# Side-chain changes in a minibinder against a Streptomyces ATPase domain

How does a small protein grip a surface built largely from β-strands? Strand edges offer backbone hydrogen bonds, while the side chains around them mix nonpolar patches with charges that are costly to pull out of water. This is the problem posed by our target, a histidine kinase/HSP90-like ATPase domain-containing protein from Streptomyces. All structures and binding effects here are computed predictions, not measurements.

Target sequence: MRIAAPLKARDARAEVSRLLAGVAGERCVNDALLVVSELISNADRHGGGLREFAAGVEDGHLWLEVADHSEVLPESAAHDPLVPGGFGWSLVRRLSAEARIRPWTAGDGPGKTIVVSLRLE

Starting minibinder, 67 residues: MKKKRVRHFVVYVSFGGKGVMLGATLESEKELEEFLKELRKRKELSKEQKERLVRYFRRMWEYTKKQ

Predicted complex (target, then binder):
């Protein structure tokens, strides 16, 4: 366990890379790292800061969960590369086997949780 | 070899500008519960921090149960 400074995208990528070592091919790892980067960047740039990041690996799947402080849903799901303030939601969805968004309901203010799964080769 | 696959997790939670990161490698629900029991004993964490970490590890575990 570590008490850490605020988690940055590079830190999250390092953790996911560690989780996938020996269990996923290079292309799959690169896809996962792109998704992680987009999720963390969205939380930092548009979500009011990262509230929670979680990753888990089992049985051919990587699961990612990112929570932030904004109830604003990814409007850019359809226009992500061309919309100022948008985030790479369409990229995330294209690279993921499953992607969904839930409102944050754990009691310390507004927010959302983005949940993504990727199939490991 | 065991029937159940080993599960690897990492969870990071932000608490007002501070972060806590915790990882676990667990082979069974029994190991999960033992890990969570030890987590609850940590004096360096507040009750709130422990409850959030416990919730997130349980949620991640549930994702992996569904495949």
């Amino acid at each position: 366990m570590r008490i850490a400074a605020p988690l940055k995208a590079r830190d999250a990528r390092a953790e996911v890379s560690r989780l996938l070592a020996g269990v996923a091919g290079e292309r799959c790892v690169n896809d996962a790292l792109l998704v992680v980067s987009e999720l963390i960047s969205n939380a930092d740039r548009h979500g009011g800061g990262l509230r929670e990041f979680a990753a888990g690996v089992e049985d051919g799947h990587l699961w990612l969960e990112v929570a932030d402080h904004s109830e604003v849903l990814p409007e850019s799901a359809a226009h992500d590369p061309l919309v100022p303030g948008g985030f790479g939601w369409s990229l995330v969805r294209r690279l993921s086997a499953e992607a969904r968004i839930r409102p944050w309901t754990a009691g310390d203010g507004p927010g959302k949780t983005i949940v993504v799964s990727l199939r490991l080769e | 070899m065991k029937k159940k696959r080993v599960r690897h997790f990492v969870v990071y939670v932000s608490f007002g500008g501070k972060g806590v990161m915790l990882g676990a490698t667990l082979e069974s629900e029994k190991e999960l519960e033992e890990f969570l029991k030890e987590l609850r004993k940590r004096k360096e964490l507040s009750k709130e921090q422990k409850e959030r970490l416990v919730r997130y590890f349980r949620r991640m575990w549930e994702y992996t149960k569904k495949q």

Each step alters the working design, meaning the best variant so far. Changes always refer to the binder.

## Step 1: R7F + M21V

Binder R7, in strand 1, lies against target E58. Binder M21, in strand 2, pairs its backbone with target R2 and touches target L7 and E15. With both replaced, predicted binding drops sharply. No reliable bound arrangement emerges, and the blame cannot be divided between the changes.

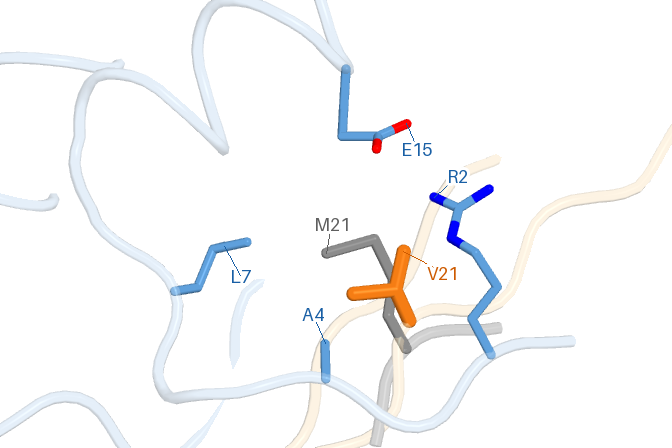
M21V near target R2, L7 and E15, with the old side chain gray, the new one orange and target residues blue. These views use one predicted model apiece and draw its polar contacts as dashes; the description keeps to bonds found in a majority of the models.

## Step 2: T64L

Binder T64, in helix 2, rests on target E58. Leucine here sends modelled binding far below that of the working design. The complex is too uncertain to read, but a larger, nonpolar group may sit poorly beside a carboxylate.

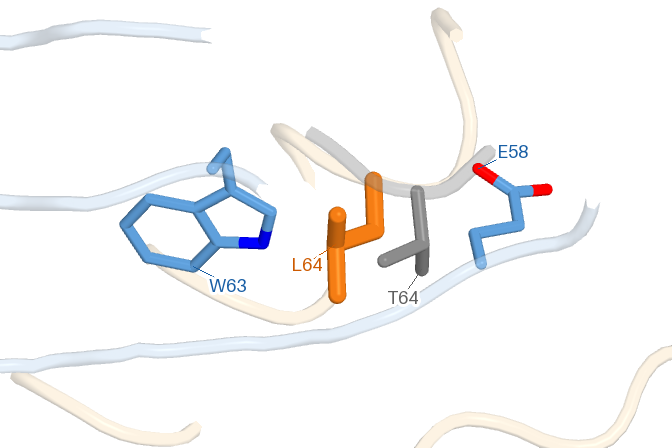
T64L beside target E58 and W63.

## Step 3: G19A

Binder G19, in strand 2, shares a backbone hydrogen bond with target A4. Alanine likely makes a much looser binder, with no dependable placement. Perhaps there is no room for a methyl group, or the backbone needs glycine's conformational freedom.

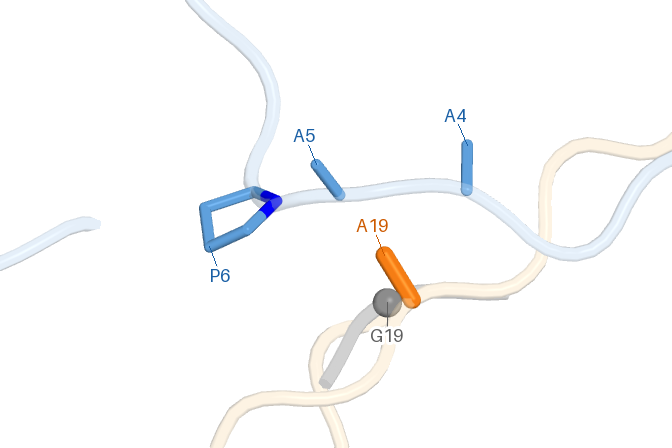
G19A beside target A4, A5 and P6.

## Step 4: M21R

This change replaces only the methionine lying against target L7 and E15. Predicted binding falls steeply, and no convincing complex forms. Although arginine could pair with the glutamate, the neighboring leucine plausibly favors an uncharged partner.

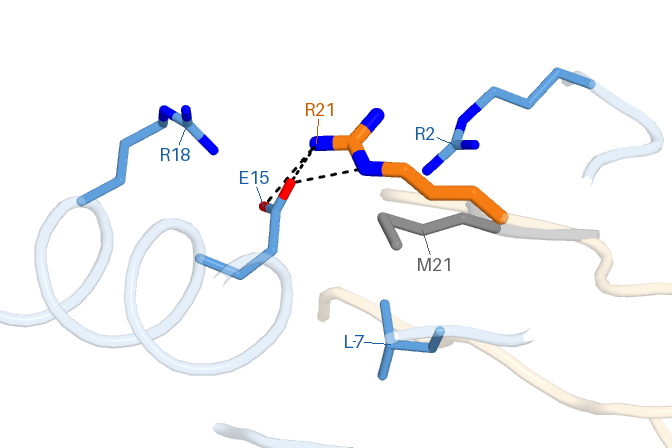
M21R among target R2, L7, E15 and R18.

## Step 5: T64S

Serine keeps the hydroxyl of the threonine that meets target E58 but lacks its methyl. Computed binding is far down, with the binder's position unresolved. Taken with leucine, this suggests that the site prefers threonine's compact, branched shape.

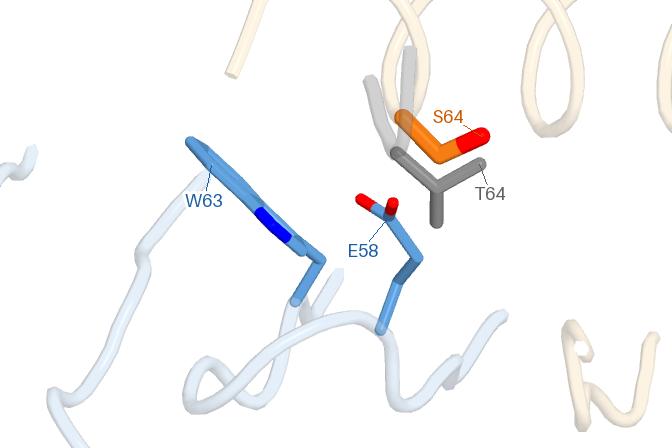
T64S beside target E58 and W63.

## Step 6: Y63R + T64N

Binder Y63 contacts target W63, E65 and V115 and hydrogen-bonds to target E65 and R102, while binder T64 meets target E58. The pair of changes likely loosens binding greatly. No trustworthy geometry results. Losing the aromatic ring may be costly, but replacing the threonine could be enough alone.

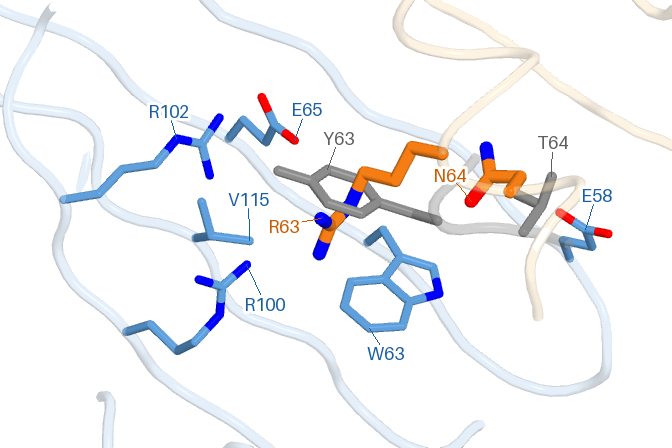
Y63R + T64N among target E58, W63, E65, R102 and V115.

## Step 7: V20F

Binder V20, in strand 2, only grazes target R2 and I3. With phenylalanine, predicted binding drops. The ring settles on target I3 and some contacts form elsewhere, but binder M21 leaves target L7 and binder Y56 leaves target W104. The added bulk may disturb the wider fit.

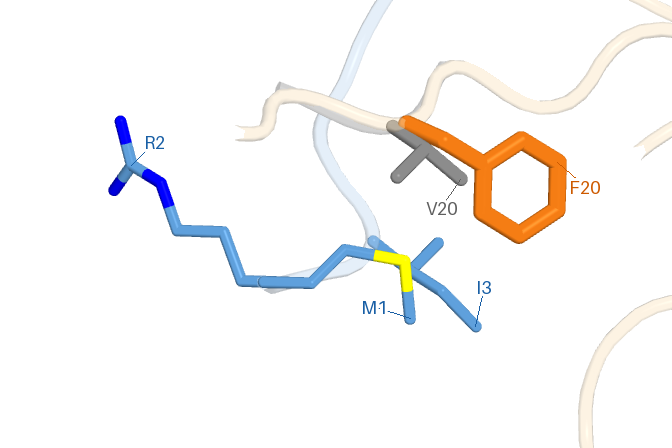
V20F beside target M1, R2 and I3.

## Step 8: F15K + E44S

Neither binder F15, in strand 1, nor binder E44, in a loop, has a steady target partner. Together the changes put modelled binding far up, and both enter the working design.

The lysine just brushes target D108, and the serine target M1, too little to explain the gain. Both changes make the binder more positive, which may suit the site's acidic residues, but neither can be credited alone.

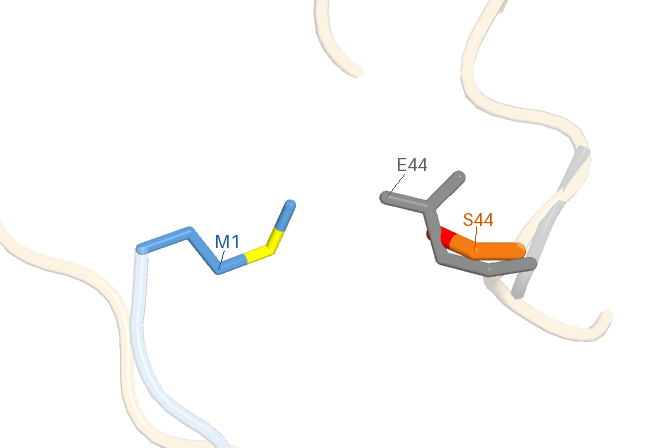
E44S near target M1.

## Step 9: Y12V + G19F

Binder Y12 nestles against target L7, L50 and F53 and hydrogen-bonds to the target backbone at A4, L7 and F53. Binder G19 pairs with target A4. The variant is likely a much looser binder, and its placement is uncertain. Valine lacks tyrosine's reach and hydroxyl, but binder position 19 already disfavors even alanine, so either change could be responsible.

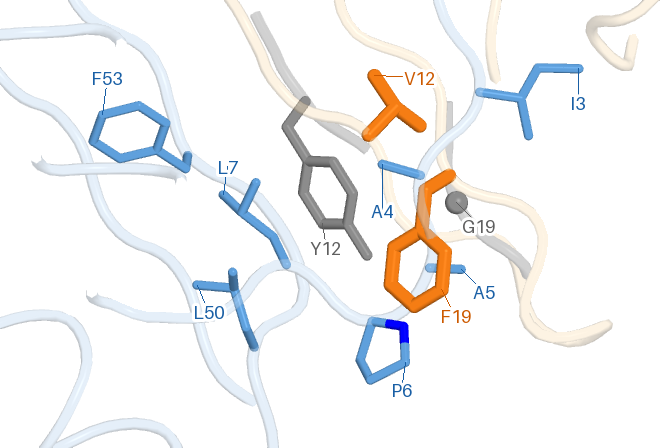
Y12V + G19F laid onto the earlier design's pose, near target A4, L7, L50 and F53.

## Step 10: S14E

Binder S14, in strand 1, pairs its backbone with target R51. With glutamate, predicted binding drops sharply, so serine stays. The variant keeps that bond and reaches target A5. Elsewhere, binder V13, R52 and Y56 gain contacts with target E52, while binder V20 loses target I3. These contacts do not explain the fall.

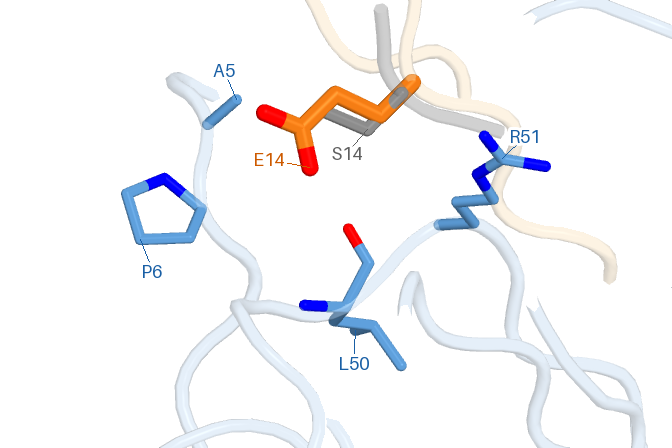
S14E near target A5, P6, L50 and R51.

## Step 11: Y56M

Binder Y56, in helix 2, leans on target E52 and W104. Methionine brings computed binding up and joins the working design.

Of those partners it keeps only target E52, which now forms salt bridges with binder R52 and R59. A slimmer, flexible side chain may let these arginines approach. That apparently outweighs losing binder M21's backbone bond to target R2 and binder L45's contact with target M1.

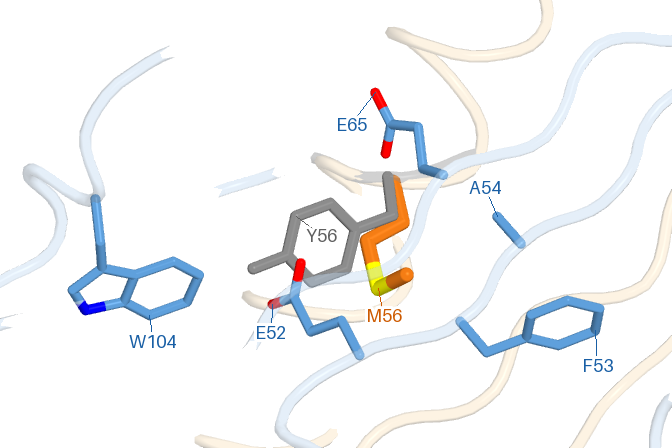
Y56M among target E52, A54, E65 and W104.

## Step 12: S14E

The serine paired with target R51 again becomes glutamate, now with binder M56 present. This likely makes a tighter binder, and the change is carried forward.

The glutamate retains the pairing, lies against target A5 and P6, and hydrogen-bonds to the backbone of target L7. Binder K15 gains a salt bridge to target D108, and binder M21 gains contact with target L7. Only Y56M separates this variant from that of step 10, so methionine may permit a fit in which the carboxylate finds a backbone donor.

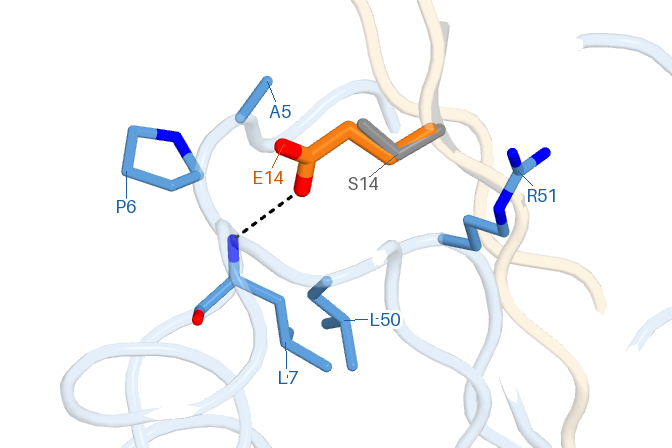
S14E near target A5, P6, L7 and R51.

## Step 13: V20Y + R59Y

Binder V20 now touches target M1, while binder R59 bridges target E52 and E65, close to the like charge of target R102. With tyrosine at both positions, predicted binding plunges, leaving no credible complex. Lost salt bridges and ring bulk at binder position 20 are both plausible causes.

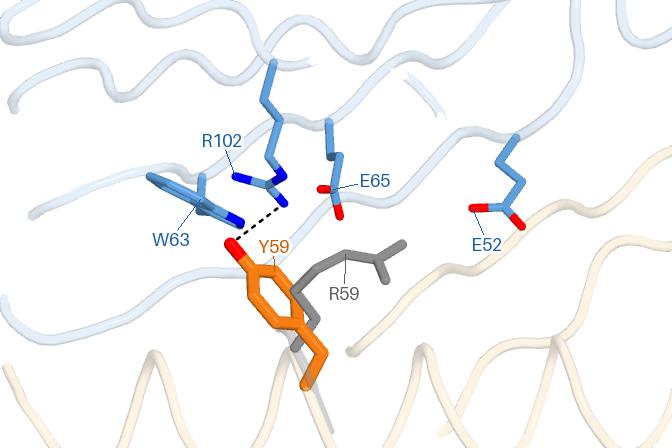
R59Y among target E52, W63, E65 and R102.

## Step 14: K15R

Binder K15 forms a salt bridge with target D108. Arginine leaves modelled binding about flat, and lysine stays. The bridge persists, suggesting that either positive group serves.

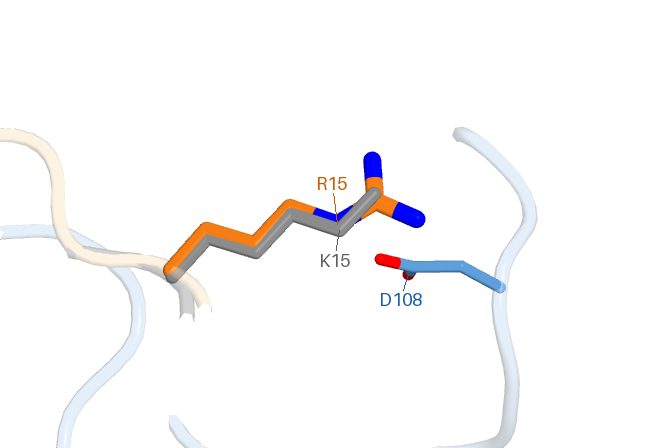
K15R beside target D108.

## Step 15: M56V

Binder M56 rests against target E52. Valine likely binds neither tighter nor looser, so methionine remains. The shorter side chain only skims target E52, A54 and E65. Binder R55 replaces binder K15 as the partner of target D108, and binder E14 loses its bond to target L7. Being smaller than tyrosine may matter more here than close packing.

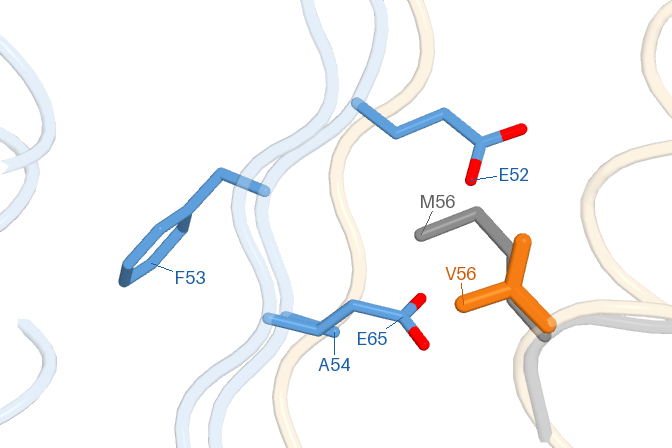
M56V near target E52, A54 and E65.

## Step 16: V13Q

Binder V13, in strand 1, makes only glancing contact with target R51 and E52. With glutamine, predicted binding falls heavily.

The binder shifts. Glutamine touches target P6 and L50 and bonds to the target backbone at L7 and R51, much as binder E14 does in the working design. Binder H8 loses its pairing with target V57, and binder F9 leaves target G56. The strand appears to slip out of register.

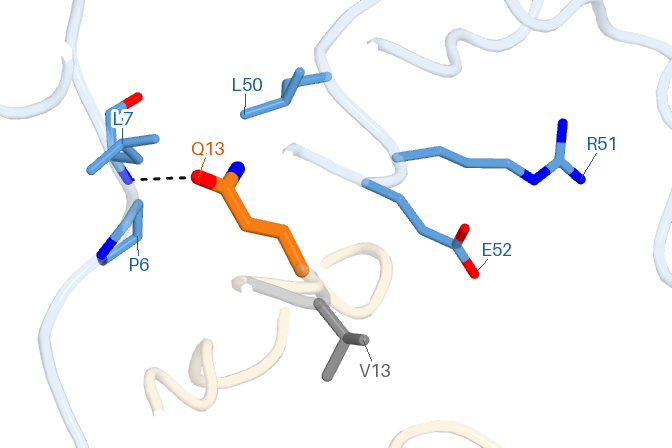
V13Q among target P6, L7, L50, R51 and E52.

## Step 17: V6K + V54I

Binder V6, in a loop, scarcely reaches target V57 and E58, and binder V54, in helix 2, has no steady target contact. Computed binding stays about level, and neither change is kept. Binder M21 gains target I3, while binder E14 loses its bond to target L7. Both new side chains remain peripheral, which probably explains the indifference.

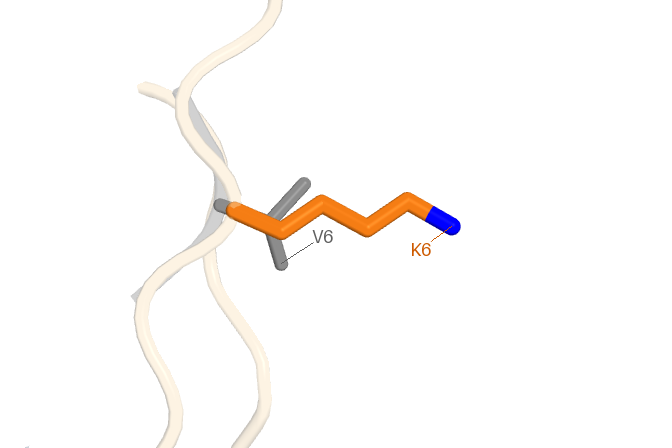
V6K, with no target residue close enough to be drawn.

## What the target wants

The best design carries S14E + F15K + E44S + Y56M and is predicted to bind far better than the start.

Final sequence: MKKKRVRHFVVYVEKGGKGVMLGATLESEKELEEFLKELRKRKSLSKEQKERLVRMFRRMWEYTKKQ

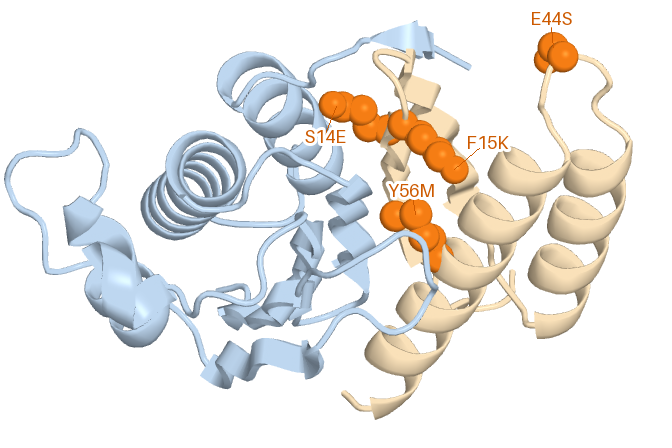
The final complex, with the target pale blue, the binder pale orange and side chains that differ from the start as orange spheres.

The predictions favor backbone pairing from binder H8, V10, Y12 and E14 to target V57, A55, F53 and R51, and from binder G19 and M21 to target A4 and R2. On that frame, the preferred binder keeps glycine at 19, valine at 13 and 20, methionine at 21 and threonine at 64. Binder Y12 and Y63 combine ring packing with hydrogen bonds, although neither is varied alone.

The favored binder also places positive groups at 15, 52 and 59, facing target D108, E52 and E65, and a modest nonpolar residue at 56. Glutamate at binder position 14 is predicted to help with methionine at 56 and to hurt with tyrosine there. The predictions argue against adding a side chain at binder position 19, a ring at 20, arginine at 21 or glutamine at 13, and against replacing the threonine at 64.